# A minibinder against a DUF3408 domain-containing protein from Bacteroidota

Target sequence: MMKNAKQKPEKALRTAQYKSKFLAPTTFLARNGKTVYISKEFHQKLSQLVFMLGGRKLTLADYIHNLLQHHFDDFGAEMREVYNNSEKLNF

Starting binder: SNYYVSIDELMERAKEKILEAYPGIKLVNAKPDLLVLESDDHKISVEKISKDTLLIVGAKKIKGKLMPKVLIQHVKANDPDFELKKPQ

Predicted structure:
Amino acid sequence: MMKNAKQKPEKALRTAQYKSKFLAPTTFLARNGKTVYISKEFHQKLSQLVFMLGGRKLTLADYIHNLLQHHFDDFGAEMREVYNNSEKLNF
Amino acid sequence: SNYYVSIDELMERAKEKILEAYPGIKLVNAKPDLLVLESDDHKISVEKISKDTLLIVGAKKIKGKLMPKVLIQHVKANDPDFELKKPQ
Repeated sequence: MMKNAKQKPEKALRTAQYKSKFLAPTTFLARNGKTVYISKEFHQKLSQLVFMLGGRKLTLADYIHNLLQHHFDDFGAEMREVYNNSEKLNF
Repeated sequence: SNYYVSIDELMERAKEKILEAYPGIKLVNAKPDLLVLESDDHKISVEKISKDTLLIVGAKKIKGKLMPKVLIQHVKANDPDFELKKPQ
């Protein structure tokens, strides 16, 4: 990519990371999962986003799977710390 | 109504309705839970989003580019005779 090599290498890297993390097909099938309601506004936004950015391969289920996986990866250590500190009960 | 079909049959019905409603549209990809249909003028996706629900998303193309306004329709397995909504 030569067009903006001087100005925005960090922005181009973040965009590529977004694509690789969230726009990747998965092996998860929604019919094998469990349901929970999300807000109508988020459902609308996610459905549109996946349709526009997902090409011919990405499902809404794929995107949400990747989103949740990212959350657990990103905050996994903090989740474990909070959980482990809640376990110190002497009765 | 109380008439039910499998999610697989519901998807097949959705595919047939789209092929009938959009002249020249073709199935351009098929995965177990996703169909993508395209013509010069439209893109339509059909996704199984649960055991009993399809998500149908469609948009017009102008000069080969997808317009940002999409039509979103949810179809349930208990409504197998659903009427396909079309983008304006």

All structures and outcomes here are computed predictions, untested by experiment.

## The interface around target R31, F51 and R56

Problem: What do the binder loop changes D33A and V70E do?

Solution: Predicted binding is weaker, so the start remains the running best. Alanine loses the salt bridge to target R31 and only grazes L29, while glutamate gives up valine's packing against target Q48 and F51. Packing on target L60 and Q44 also fades. Either change could be responsible.

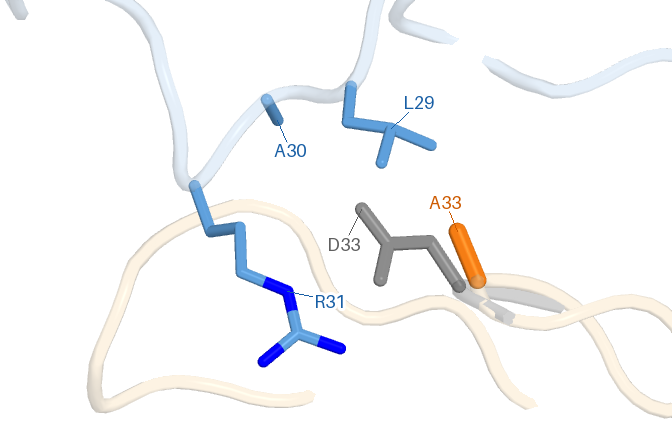
D33A beside target L29, A30 and R31, with the old side chain gray, the new one orange and target residues blue. These views use one predicted model apiece and draw its polar contacts as dashes; the discussion ignores those that don't recur across predictions.

Problem: How does the binder fare with P32E in a loop and K48V in strand 3?

Solution: The pair is expected to hurt badly. Binder P32 only brushed target L29 and R31, and binder K48 put a positive charge near that arginine. The variant has no reliable placement, which those contacts do not explain.

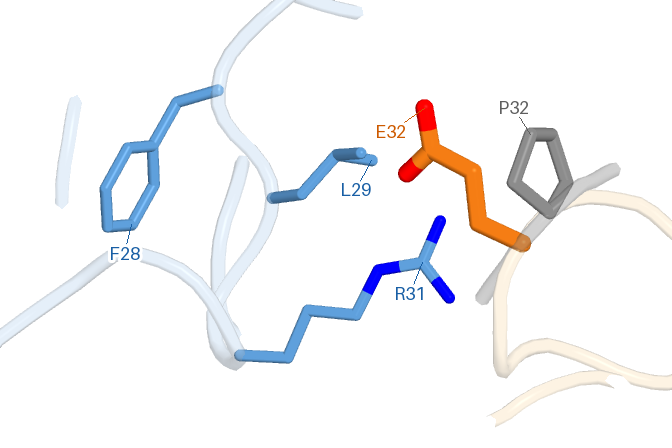
P32E laid onto the earlier pose, near target F28, L29 and R31.

Problem: What follows from V28M in binder strand 1, together with D33L?

Solution: The variant has weaker predicted binding. Methionine still rests against target R56. Leucine lies against target L29 and A30 but cannot form the salt bridge to R31. D33A shared that loss, suggesting that the charge matters.

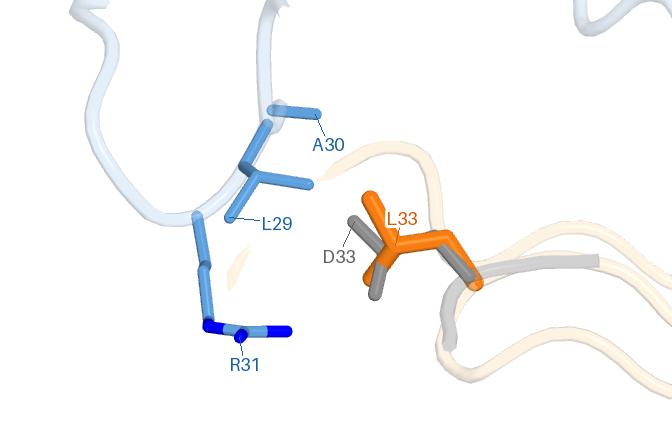
D33L with target L29, A30 and R31.

Problem: What if the binder takes K31D in a loop and L34D in strand 2?

Solution: Predicted binding is much weaker, with no dependable pose. Binder K31 hydrogen-bonded to the target K57 backbone and paired with target D62, while binder L34 packed against target K57 and T59. The aspartates may repel D62 or spoil that packing.

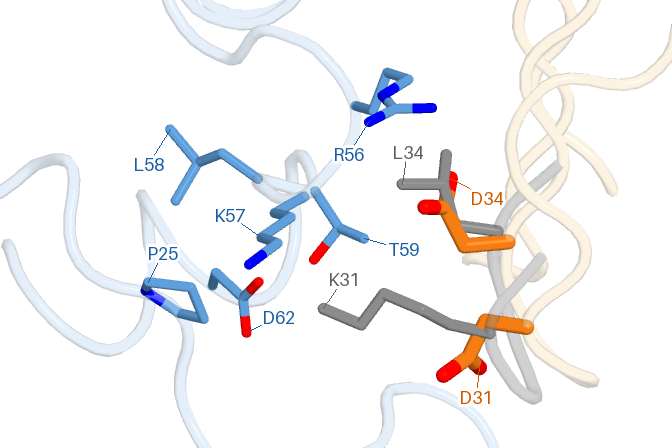
K31D and L34D near target K57, T59 and D62.

Problem: How do E47P and V57A, in binder strands 3 and 4, perform?

Solution: They are expected to hurt greatly, leaving the pose uncertain. Binder E47 hydrogen-bonded to the backbone of target L60 and A61, which proline's side chain cannot do, and proline may also distort the strand. Binder V57 lay against target F51, to which alanine offers less surface.

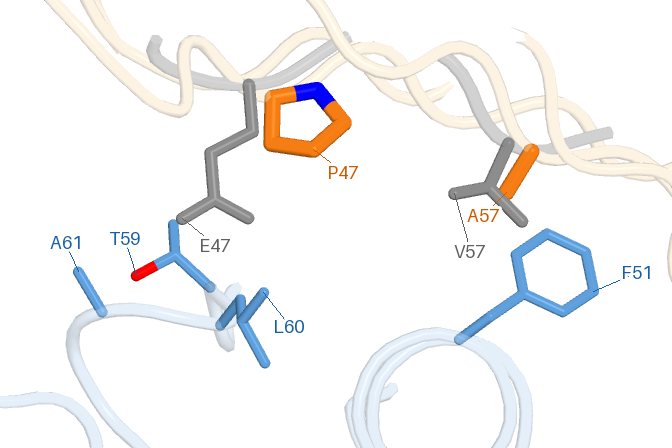
E47P and V57A with target F51, T59, L60 and A61.

Problem: What is the effect of V28E and E38Q, in binder strands 1 and 2?

Solution: Binding is predicted to be weaker. Binder V28 packed against target R56, and binder E38 formed a salt bridge with it. The neutral glutamine loses contact and the new glutamate hardly reaches the arginine, so moving the charge apparently fails to replace that arrangement.

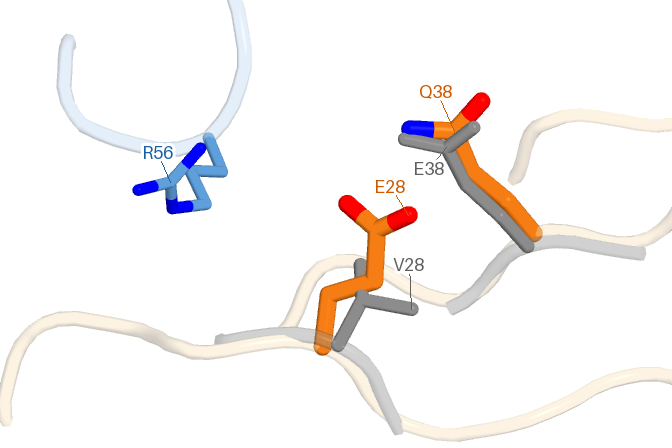
V28E and E38Q around target R56.

Problem: What happens with two aromatic changes to the binder, D8Y in helix 1 and L34W?

Solution: Predicted binding becomes far weaker, and the binder cannot be placed reliably. Tyrosine cannot keep binder D8's salt bridge to target R31, and tryptophan may fit poorly where leucine met target K57 and T59.

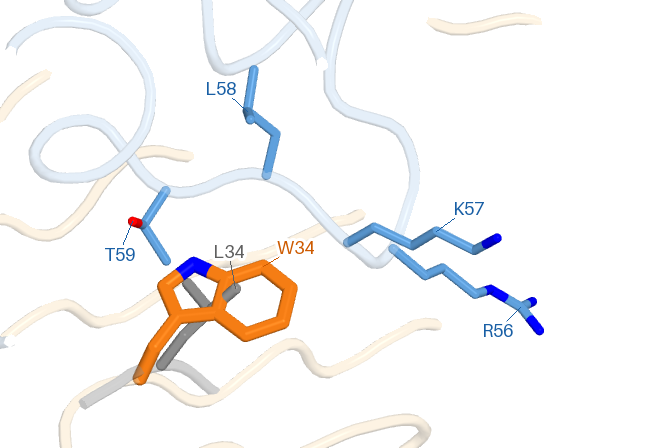
L34W beside target R56, K57, L58 and T59.

## The binder sheet facing target S47 and F51

Problem: What does P32E do when paired with L55N in binder strand 4?

Solution: Predicted binding is stronger, and this variant becomes the running best. Binder E32 packs against target L29 and forms a salt bridge with R31, both of which proline scarcely touched. Binder N55 trades leucine's packing on target L60 for a hydrogen bond to target S47. Each new polar group finds a partner, so either change may contribute.

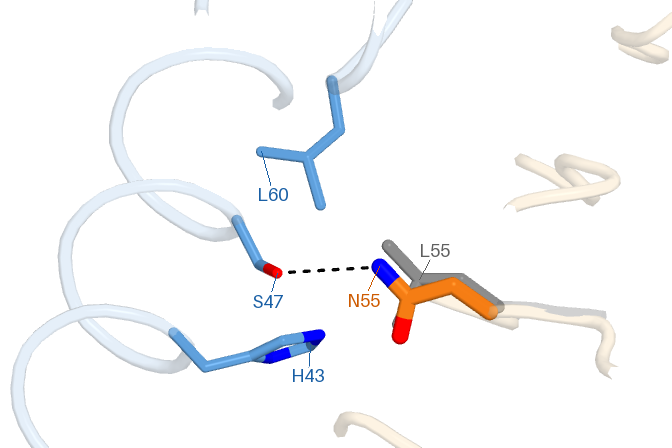
L55N among target H43, S47 and L60.

Problem: How does this running best respond to E38L and K43H, in strands 2 and 3?

Solution: The changes are expected to hurt severely, and no trustworthy pose emerges. Leucine removes the charge that paired with target R56. Binder K43 lay along target F51 and hydrogen-bonded to the backbone of F51 and G55, a reach that histidine probably lacks.

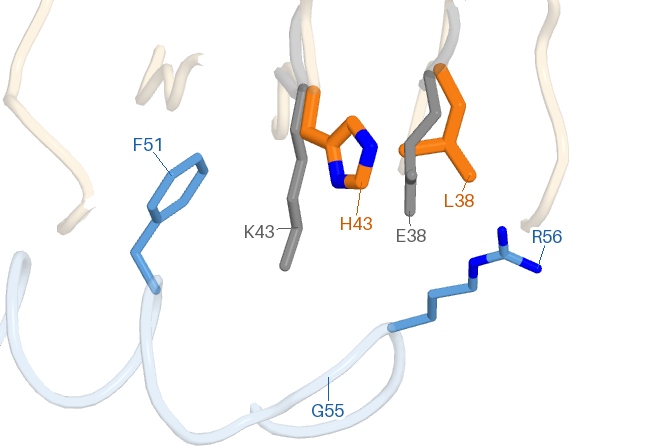
E38L and K43H overlaid on the earlier pose, with target F51, G55 and R56.

Problem: What about K43R together with A59R in binder strand 4?

Solution: Much weaker binding is predicted, without a settled pose. Both original residues packed against target F51. Arginine keeps lysine's charge but alters its hydrogen-bond geometry, and in place of a small alanine it may crowd the ring.

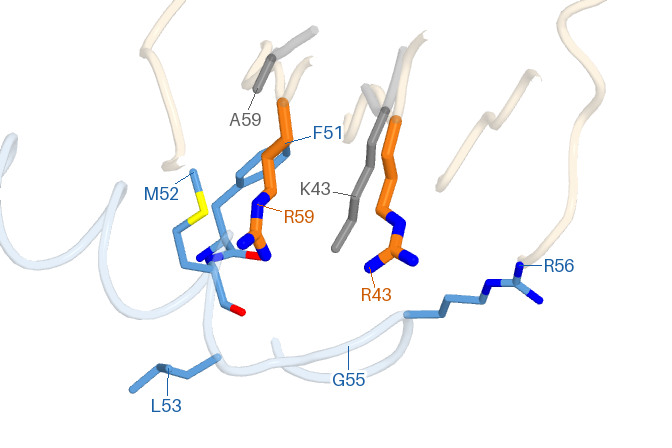
K43R and A59R on the earlier pose, near target F51, M52 and G55.

Problem: What comes of K43L and S45W in binder strand 3, plus I72E in strand 5?

Solution: Together they are expected to hurt greatly, and the placement becomes unreliable. Leucine cannot make lysine's hydrogen bonds to the target backbone, and tryptophan adds bulk where serine met target F51. Glutamate brings a charge where isoleucine packed against target Q44 and S47. Their effects cannot be separated.

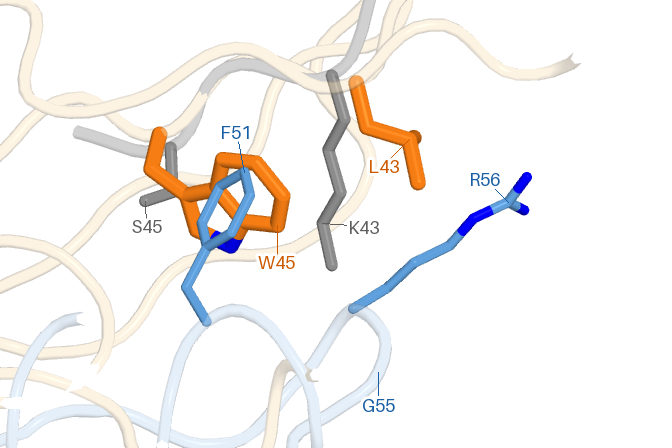
K43L and S45W on the earlier pose, with target F51, G55 and R56.

## The target loops carrying R31 and K57

Problem: How does the binder fare with A21S in helix 1 and the loop changes K31G and M67D?

Solution: This set is expected to help, and all three changes join the running best. The contacts do not explain why. Glycine loses lysine's interactions with target K57 and D62, binder position 21 has no steady target contact, and position 67 still only grazes target M52. Binder D8 also loses its salt bridge to target R31, and binder E32 its packing on target L29. The lysine is evidently dispensable here, which casts suspicion on L34D in the earlier aspartate pair.

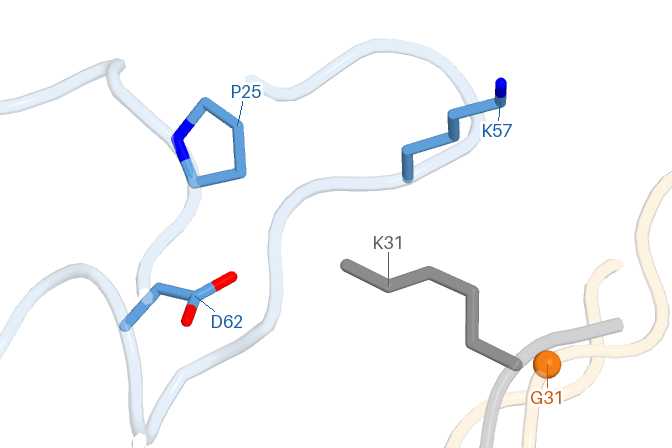
K31G near target P25, K57 and D62.

Problem: What do D33V and D67G do in the binder's loops?

Solution: Predicted binding is far weaker, with no reliable pose. Binder D33 packed against target L29 and R31 and paired with the arginine's charge, whereas binder D67 hardly met target M52. The lost salt bridge is a plausible cause, though glycine may also loosen its loop.

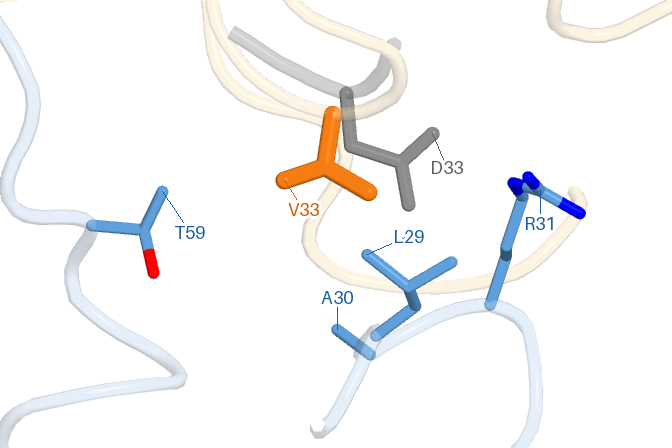
D33V laid onto the earlier pose, beside target L29, A30 and R31.

Problem: And if the binder takes D33E with K48I?

Solution: This variant is expected to hurt badly, and its pose is uncertain. Glutamate keeps the negative charge that paired with target R31, and isoleucine removes a positive charge near it, so charge alone does not explain the result. The longer acid or the branched isoleucine may simply fit poorly.

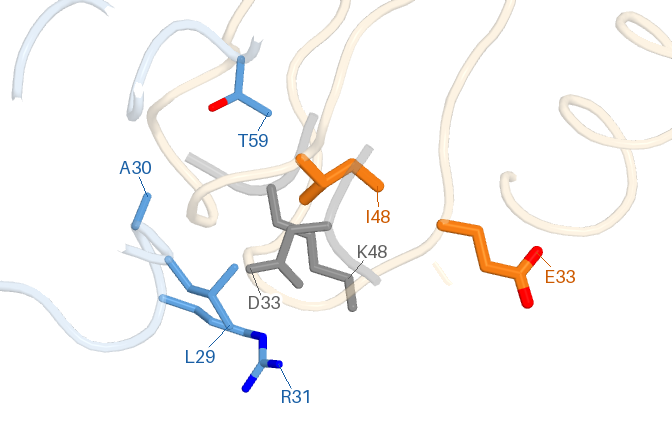
D33E and K48I on the earlier pose, with target L29, R31 and T59.

Problem: What results from the binder strand changes L34Y and I72Q?

Solution: Binding is predicted to be much weaker. Tyrosine retains leucine's packing against target K57 and T59, while glutamine only skims target Q44 and S47, where isoleucine packed. That lost packing may matter, although a cost from the larger ring cannot be excluded.

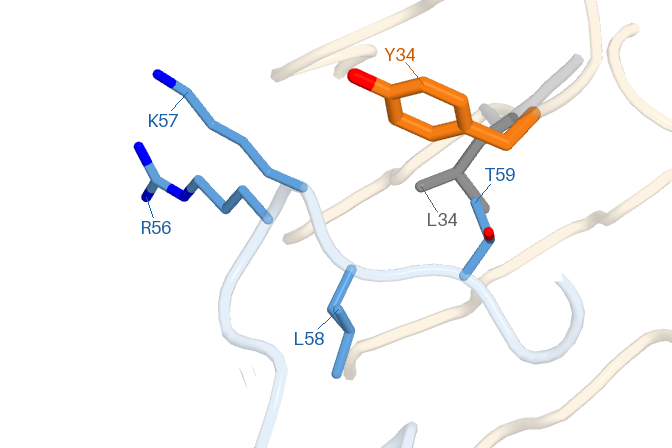
L34Y with target R56, K57, L58 and T59.

Problem: What does K48V do alongside A14V in binder helix 1?

Solution: Predicted binding is stronger, and both changes are kept. Binder V48 packs against target R31, replacing a likely repulsion, while position 14 makes no steady target contact before or after. Binder D8 regains its salt bridge to R31. Binder E32 exchanges its own salt bridge and packing there for a backbone hydrogen bond, and again rests on target L29.

P32E and K48V were expected to hurt badly in the starting design, yet they coexist here, so their effect seems to depend on the other changes.

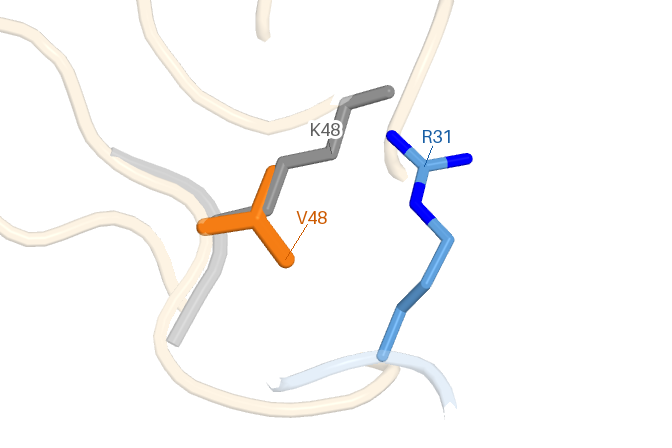
K48V beside target R31.

## The whole interface

The overall best carries A14V, A21S, K31G, P32E, K48V, L55N and M67D, and its predicted binding is much stronger than the start's.

Final binder: SNYYVSIDELMERVKEKILESYPGIKLVNAGEDLLVLESDDHKISVEVISKDTLNIVGAKKIKGKLDPKVLIQHVKANDPDFELKKPQ

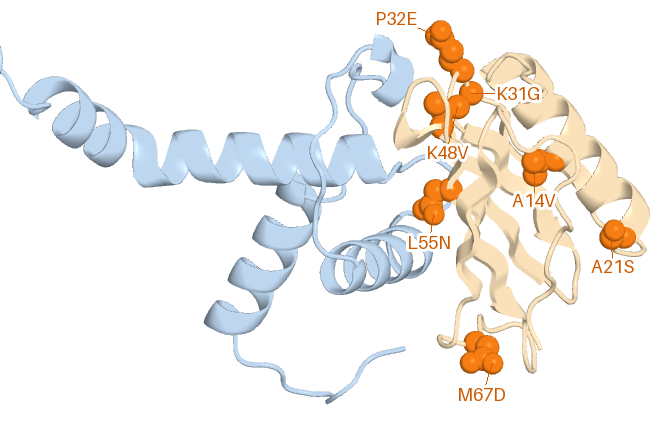
The final complex, with the target pale blue, the binder pale orange and side chains that differ from the start as orange spheres.

Around target R31, the predictions favor acidic binder residues, especially D33 alongside D8 and E32, with valine at 48 in this setting. Target F51 is best met by compact side chains at binder positions 45, 57, 59 and 70, together with L66. Binder K43 and E47 supply long polar side chains that reach the target backbone. Target R56 is suited by binder V28 and V36 with acidic E38, and target K57 and T59 by binder L34. Along the target helix, binder N55 and H74 offer hydrogen bonds and I72 offers nonpolar packing.

The predictions disfavor replacing binder D33, L34, E38, K43, E47 or I72, and adding bulk or charge against target F51. Because every variant combines changes, these preferences for single positions remain inferences.